The target is a DUF4097 domain-containing protein from Thermococcus, or possibly one domain of it.

Target sequence: MLFEDVREVHLNFVNGRVNVSAWDEDAVKVSYTKHGEVDLIVENMGGKLVINEKPRRKFRFLGIIKAEEGWVEMELKVPRGVPVNARNVNGELIAEGVRFTEVTTVNGEITLRNCEAELMKSVNGEIDAHLRVAGPLEVSTVNGDITVTIEELEGDVNVNCVNGDVTIRLTEFCDARIEAKKVNSDVELIGIPDGIIGTGEFPIRIKTVNGDVRVEII

Starting minibinder: MDLDEIFELVDLAQRAIQNMIDNYLSSGGGGISPEDFVEFVKDFSEEDFEEILDEINEAFFDRR

This is the structural model for those sequences.
Amino acid sequence: MLFEDVREVHLNFVNGRVNVSAWDEDAVKVSYTKHGEVDLIVENMGGKLVINEKPRRKFRFLGIIKAEEGWVEMELKVPRGVPVNARNVNGELIAEGVRFTEVTTVNGEITLRNCEAELMKSVNGEIDAHLRVAGPLEVSTVNGDITVTIEELEGDVNVNCVNGDVTIRLTEFCDARIEAKKVNSDVELIGIPDGIIGTGEFPIRIKTVNGDVRVEII
Amino acid sequence: MDLDEIFELVDLAQRAIQNMIDNYLSSGGGGISPEDFVEFVKDFSEEDFEEILDEINEAFFDRR
Repeated sequence: MLFEDVREVHLNFVNGRVNVSAWDEDAVKVSYTKHGEVDLIVENMGGKLVINEKPRRKFRFLGIIKAEEGWVEMELKVPRGVPVNARNVNGELIAEGVRFTEVTTVNGEITLRNCEAELMKSVNGEIDAHLRVAGPLEVSTVNGDITVTIEELEGDVNVNCVNGDVTIRLTEFCDARIEAKKVNSDVELIGIPDGIIGTGEFPIRIKTVNGDVRVEII
Repeated sequence: MDLDEIFELVDLAQRAIQNMIDNYLSSGGGGISPEDFVEFVKDFSEEDFEEILDEINEAFFDRR
């Protein structure tokens, strides 16, 4: 399916395995495979492309359940710079070269390569993000590790983790100031004297409850 | 309940947890050990997200 004149994309799934990539066309390409009983609603509302998993109503007939859990496997190609808001309850989100306003999962993993993001949230699952540019950025998880690599900073970064390890990898081009607060954690700064890189213009605030923090220059 | 409402509840629960962490750190622990605080936050997060998961199950899966 091809959608022209898309200015923003919104994805909302319960059981989704989603791949998003940038391409050099002016249209959004949506390709998906449904597994089991699941339905999607795909609408372009004045340049806002919305893709939602439809709530299902089941009748239990004769006490027998014949449909397994449904899930969606989706590949999305978006024009460079078109913002994407992606939310999923269960499953994976994998992306390359995409600009996100939000990436959220409850039970699942977020894997970003050469992306931009403003908000990344998980409850139970890992966040592994390689960001070309970051800031403002918020990254949060409850149970799961956070690994974020940032090539350049343009604003503040806030990282919050309850149970899990936090690894932040920065380049020499990040004008960063590291501010870590912890309850039951060890903090290690590698190659970052006094917690400052470059001018230190942009704070990277890390708050953890249980788990180790590593911030390193790469 | 629709998916927008579900993700609003997730956001509210995560912000509540962040506020608990901020208050603990700013109070110098308030006489609560780090280990006890970790256990308290863990118990709180499991309760809130279990309710959210129950709403998802009612909306998307058949229950007996």

Every structure and every effect on binding described here is a computer prediction, not a measurement.

What happens when the binder's Asp22, in its first helix, is changed to Asn? The edit is predicted to be harmless. Asp22 forms a salt bridge with the target's Lys207, and Asn22 lies against the same lysine and hydrogen-bonds to it. A neutral polar partner apparently serves about as well as a charged one. With no gain, the starting design remains the running best.

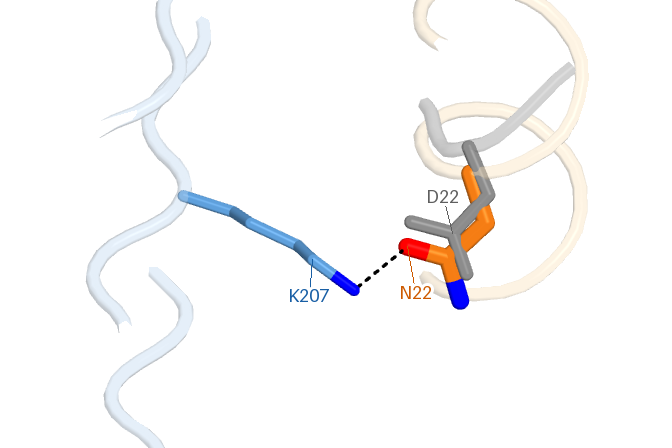
Asp22 to Asn beside Lys207, with the old side chain in gray, the new one in orange and the target's residues in blue. The close-ups each come from a single predicted structure, whose polar contacts are dashed; some don't hold up in repeat predictions, and the text doesn't count them.

How does the first helix respond to Phe7 to Tyr, Asp11 to His and Tyr24 to Phe together? This mutant ranks worse and is dropped. In the running best, Phe7 rests on the target's Arg87, Asn88, Val89 and Thr104, Asp11 pairs with its Lys121, and Tyr24 covers its Val183. The mutant cannot be placed reliably, so its contacts are unknown. An added hydroxyl, a removed charge or a removed hydroxyl could each be responsible.

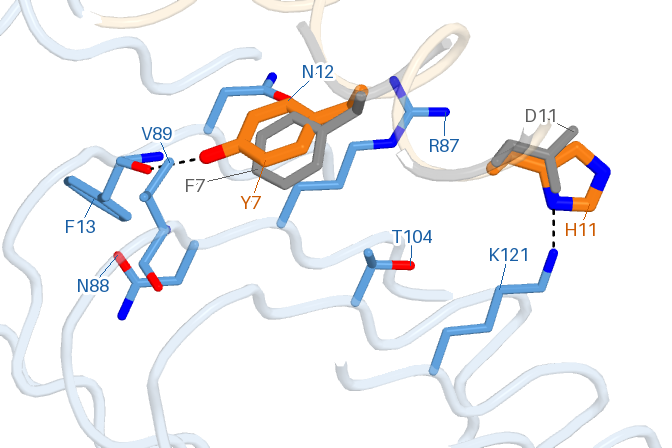
Phe7 to Tyr and Asp11 to His, with target residues including Arg87, Asn88, Val89, Thr104 and Lys121.

What about Phe49 to Tyr and Ala59 to Ser, in the second helix? The pair ranks about level with the running best and is not kept. Phe49 sits on the target's Val123 and Val142, while Ala59 only grazes its Pro55 and Arg56. Each edit adds a hydroxyl, but the mutant's position on the target is too uncertain to show how either is accommodated.

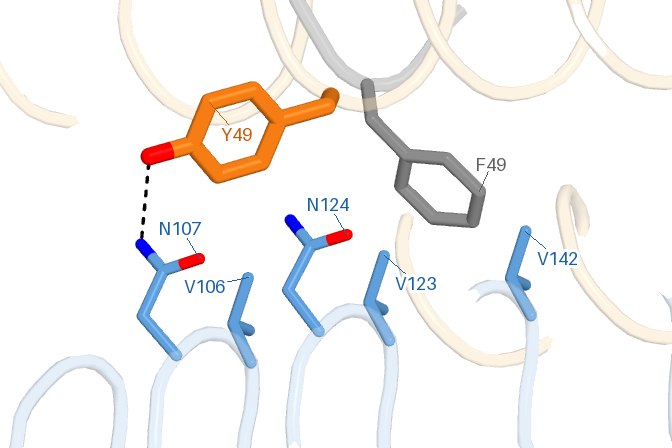
Phe49 to Tyr near the target's Val106, Val123 and Val142.

How does the binder fare with Asp11 to Gly and Arg64 to Lys? The ranking hardly moves, and the running best stands. Glycine cannot make Asp11's salt bridge to the target's Lys121, and Arg64, at the binder's tip, only brushes the target's Arg60 and Ile65 to begin with. The bridge may therefore be dispensable, although this mutant also lacks a trustworthy binding geometry.

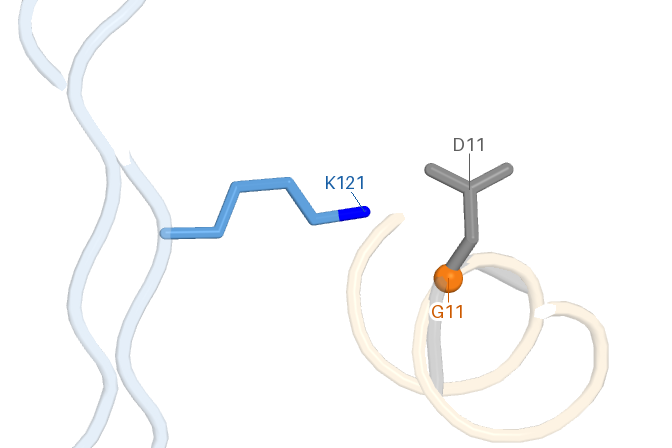
Asp11 to Gly beside the target's Lys121.

What do Gln18 to Phe and Val41 to Ile do, one in each helix? Together they are predicted to be helpful, and the mutant becomes the running best. Gln18 lies against the target's Asn160, whereas Phe18 spreads across its Ser140, Asn160, Cys161 and Val162. Ile41 only skims the target's Val162 and Val209, where Val41 rested on Val162. Elsewhere, the binder's Gln14, Phe60 and Asp62 lose contacts with the target's Lys121, Arg56 and Lys58, respectively. The broad nonpolar ring is a plausible source of the gain, but neither edit is tested alone.

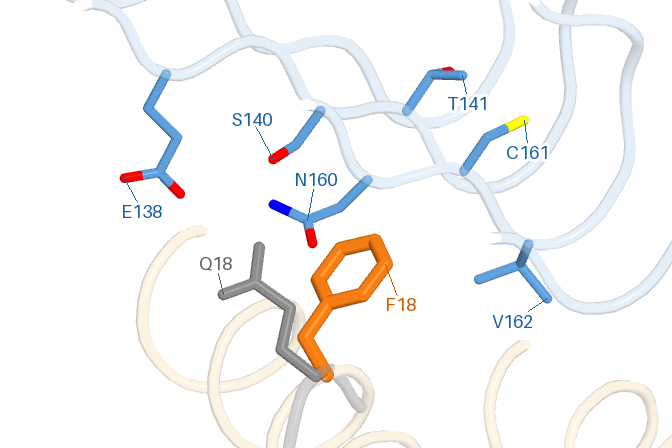
Gln18 to Phe near the target's Ser140, Asn160, Cys161 and Val162.

What is the effect of Tyr24 to Ile on its own? It is predicted to be very harmful and is discarded. Tyr24, late in the first helix, lies on the target's Val183, and the mutant has no dependable placement. Since isoleucine is also hydrophobic, nonpolar character alone seems insufficient. The ring's shape and reach may matter, and perhaps the hydroxyl too, as Phe24 was also part of a mutant that ranked worse.

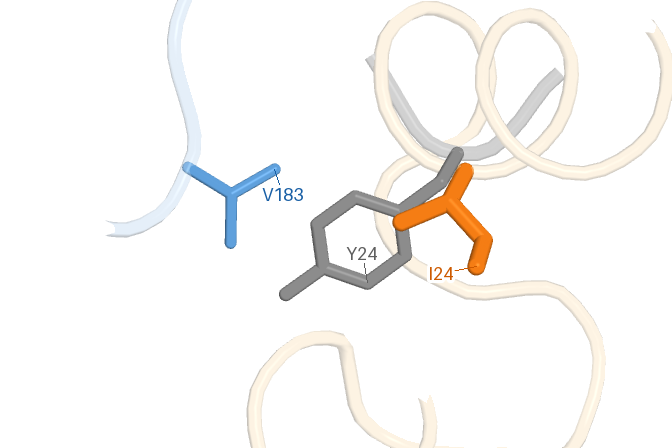
Tyr24 to Ile beside the target's Val183.

Where do Asp4 to Ile, Ile6 to Ala and Phe7 to Val leave the design? It ranks far worse, and none of the edits is kept. Isoleucine cannot replace Asp4's salt bridge with the target's Arg87, and valine is much smaller than the ring that covers the target's Arg87, Asn88, Val89 and Thr104. Ile6 has only a glancing contact with Val89. Weaker anchoring at the start of the first helix is a reasonable inference, but the mutant's geometry is unresolved and no single edit can be blamed.

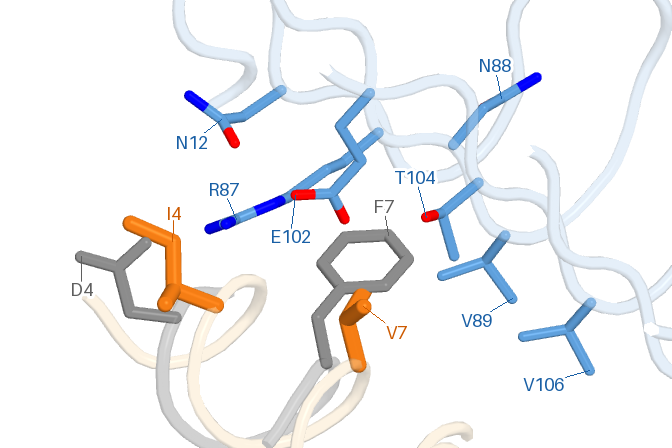
Phe7 to Val and Asp4 to Ile, with target residues including Arg87, Asn88, Val89 and Thr104.

What if Ile17 to Phe is combined with Phe18 to Val, shifting the ring by one position? The combination is predicted to be harmful and is set aside. Ile17 scarcely reaches the target's Val142 and Val162, while Phe18 is well seated on its Ser140, Asn160, Cys161 and Val162. No reliable arrangement emerges for the mutant. Valine may leave that patch exposed, or a ring at position 17 may crowd its neighbors.

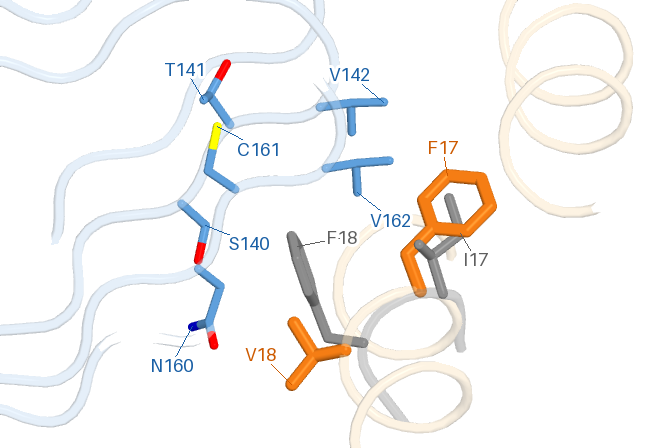
Phe18 to Val and Ile17 to Phe, with target residues including Ser140, Val142, Asn160, Cys161 and Val162.

How does Ile21 to Val, in the first helix, compare with the running best? It is predicted to be harmless, but brings no gain and is not adopted here. Both side chains rest on the target's Val209, so the shorter one seems sufficient. The binder's Val38 loses its own contact with Val209 at no evident cost.

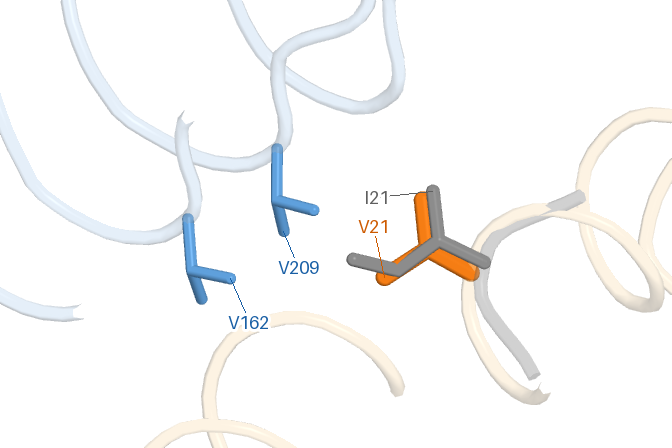
Ile21 to Val near the target's Val162 and Val209.

And what if Ile21 to Val comes with Lys42 to Asn, in the second helix? This mutant ranks better, and both edits enter the running best. Val21 stays on the target's Val209, and Asn42 hydrogen-bonds to the target's Asn163, which Lys42 hardly reached. The binder's Leu25 and Phe61 also pick up the target's Lys207 and Val14, respectively, while Phe18 loses Ser140. Because Val21 alone made no difference, the gain points to Asn42, by itself or in combination. Its short amide seems better matched to Asn163 than a long, flexible lysine.

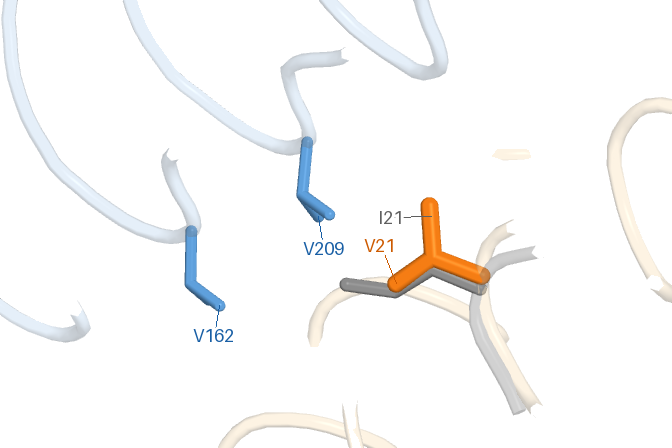
Ile21 to Val, from the double mutant, near the target's Val162 and Val209.

What comes of Gln14 to Met, Asn23 to Glu and Asp62 to Gly? The trio is predicted to be helpful and is carried forward. Gln14, in the first helix, touches the target's Val123 and hydrogen-bonds to the backbone of its Ser122. Met14 gives up that bond and lies across Lys121, Val123, Ser140 and Val142, a patch whose valines should suit a flexible nonpolar chain. Position 23 has no lasting target contact in either form, and Gly62, in the tail, loses Asp62's contact with the target's Ile65. The binder's Leu3 and Phe61 gain the target's Phe13 and Glu69, respectively. Met14 offers the most visible explanation, though its share is not isolated.

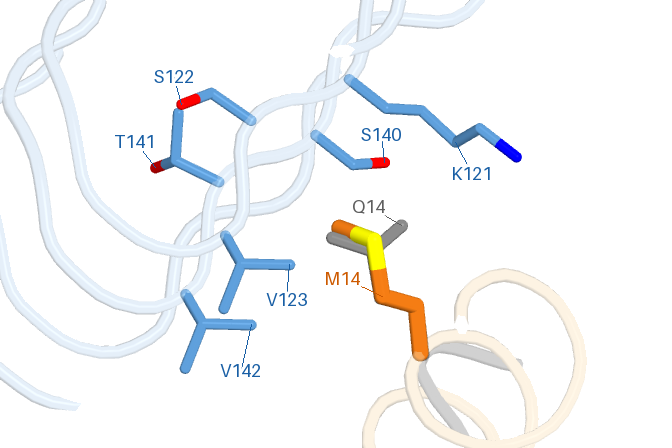
Gln14 to Met, with target residues including Lys121, Ser122, Val123, Ser140 and Val142.

How do Asp4 to Glu and Arg63 to Leu, at opposite ends of the binder, affect it? The pair is predicted to be harmless, and the running best is unchanged. Glu4 preserves the salt bridge to the target's Arg87, so either acid appears to fit. Leu63 loses Arg63's bridge to the target's Glu69 and finds no other partner, and the binder's Phe7 slips off the target's Thr104. A charge pair on an exposed tail may contribute little because water competes for both partners.

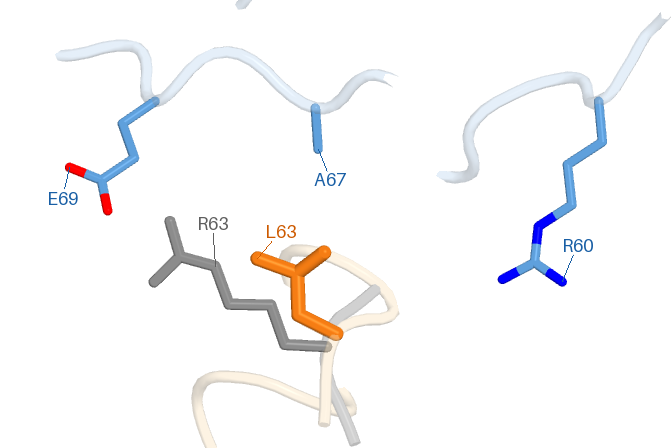
Arg63 to Leu near the target's Arg60, Ala67 and Glu69.

What follows from Ile17 to Thr, Val38 to Ala and Phe61 to Tyr? The mutant ranks worse and is not retained. Thr17, like Ile17, only grazes the target's Val142 and Val162, and Ala38 keeps the target's Asn210 but loses its Val209. Tyr61 stays on the target's Val14 and Glu69 and adds hydrogen bonds to its Asn15 and Arg56. Elsewhere, the binder's Phe18, Pro34 and Phe37 gain contacts, while its Phe7, Met14 and Asp22 lose some. These mixed changes do not settle the cause. Less nonpolar bulk at positions 17 and 38 may outweigh the new hydrogen bonds.

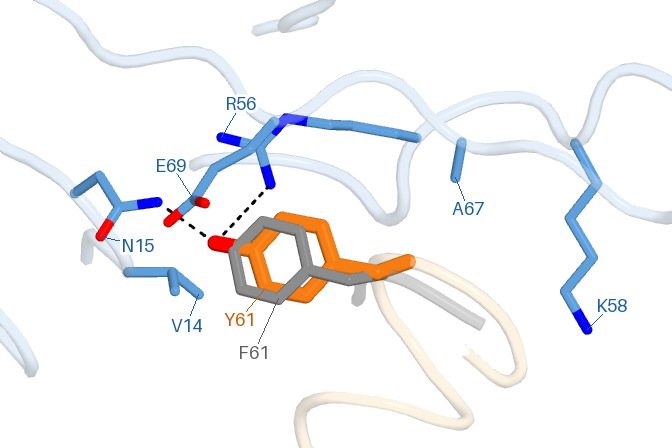
Phe61 to Tyr, with target residues including Val14, Asn15, Arg56 and Glu69.

What happens when Arg63 to Leu is paired with Glu58 to Val? The mutant ranks about the same, so neither edit is kept. Position 58, in the second helix, has no stable target contact before or after, and the salt bridge to the target's Glu69 disappears again. The binder's Phe60 gains a backbone hydrogen bond to the target's Arg56, while Leu3 loses the target's Phe13. This second neutral result supports the idea that Arg63 is optional.

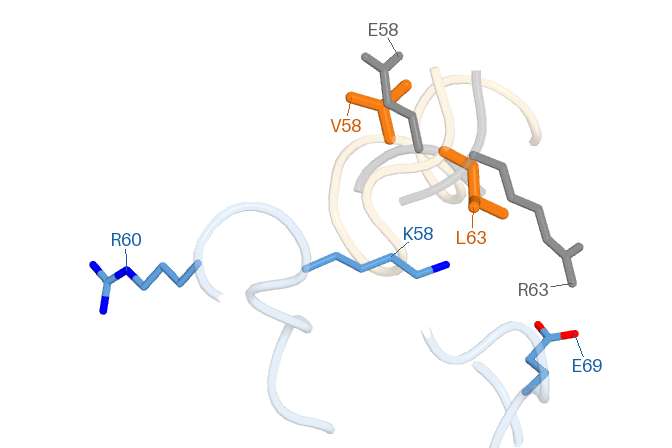
Arg63 to Leu and Glu58 to Val near the target's Lys58, Arg60 and Glu69.

What does Asp48 to Lys, a charge reversal in the second helix, do? It is predicted to be helpful, and the mutant becomes the running best. Neither side chain makes a persistent contact with the target. Elsewhere, the binder's Phe37 takes over from Val38 on the target's Val209. The contacts do not explain the gain, though a lysine might ease repulsion within this very acidic stretch of the binder.

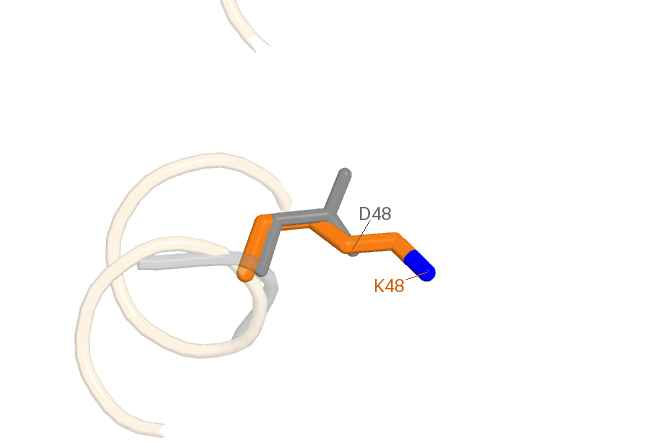
Asp48 to Lys, with no target residue close enough to be drawn.

How does Ser45 to Ala, in the same helix, fare? It is predicted to be harmless and leaves the running best in place. Both small side chains only brush the target's Val142, so the hydroxyl seems to add little at this edge of the interface.

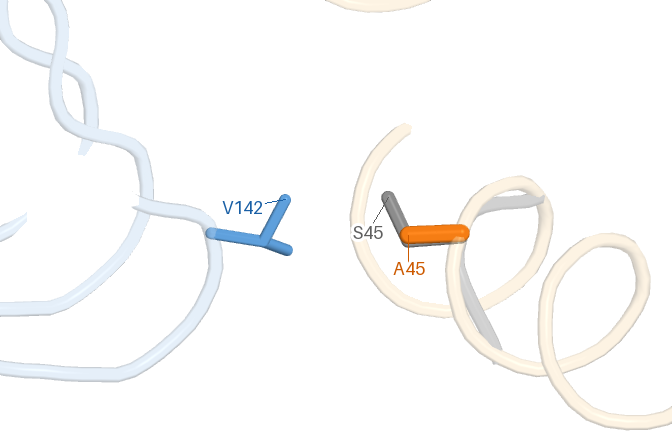
Ser45 to Ala beside the target's Val142.

The best design overall is the Asp48 to Lys mutant, which also carries Gln14 to Met, Gln18 to Phe, Ile21 to Val, Asn23 to Glu, Val41 to Ile, Lys42 to Asn and Asp62 to Gly. It ranks far better than the starting design, and its interface is predicted with confidence.

Final sequence: MDLDEIFELVDLAMRAIFNMVDEYLSSGGGGISPEDFVEFINDFSEEKFEEILDEINEAFFGRR

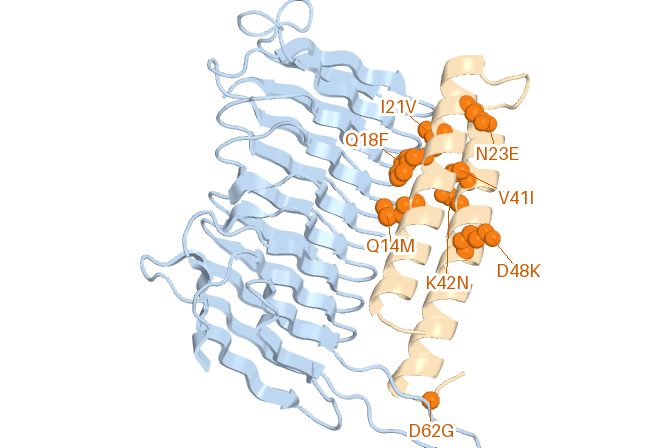
The whole final complex, with the target in pale blue, the binder in pale orange and the side chains that differ from the start as orange spheres.

The predictions favor a binder whose two helices lay nonpolar side chains along the target's valine-rich loops and adjoining strands. In the first helix, that means Phe7 around the target's Val89, Val10 on Val106, Met14 across Val123 and Val142, and an aromatic ring at position 18 over Asn160 to Val162. Further along, Val or Ile at position 21 meets the target's Val209, and Tyr24 and Leu25 cover its Val183. The second helix adds Phe37 on the target's Val183 and Val209, Phe49 on Val123 and Val142, and Ile56, Phe60 and Phe61 around Val14, though these are not tested singly.

Among polar positions, the predictions favor Asn42 facing the target's Asn163 and, away from the interface, Lys over Asp at position 48. They accept either acid at position 4 opposite the target's Arg87, and Asp or Asn at position 22 opposite its Lys207. The salt bridges from the binder's Arg63 and, less certainly, Asp11 appear optional.

The clearest edit to avoid is Tyr24 to Ile. Replacing Phe7, Ile17 or Phe18, or shrinking Val38, also looks risky, although that evidence comes only from combined edits.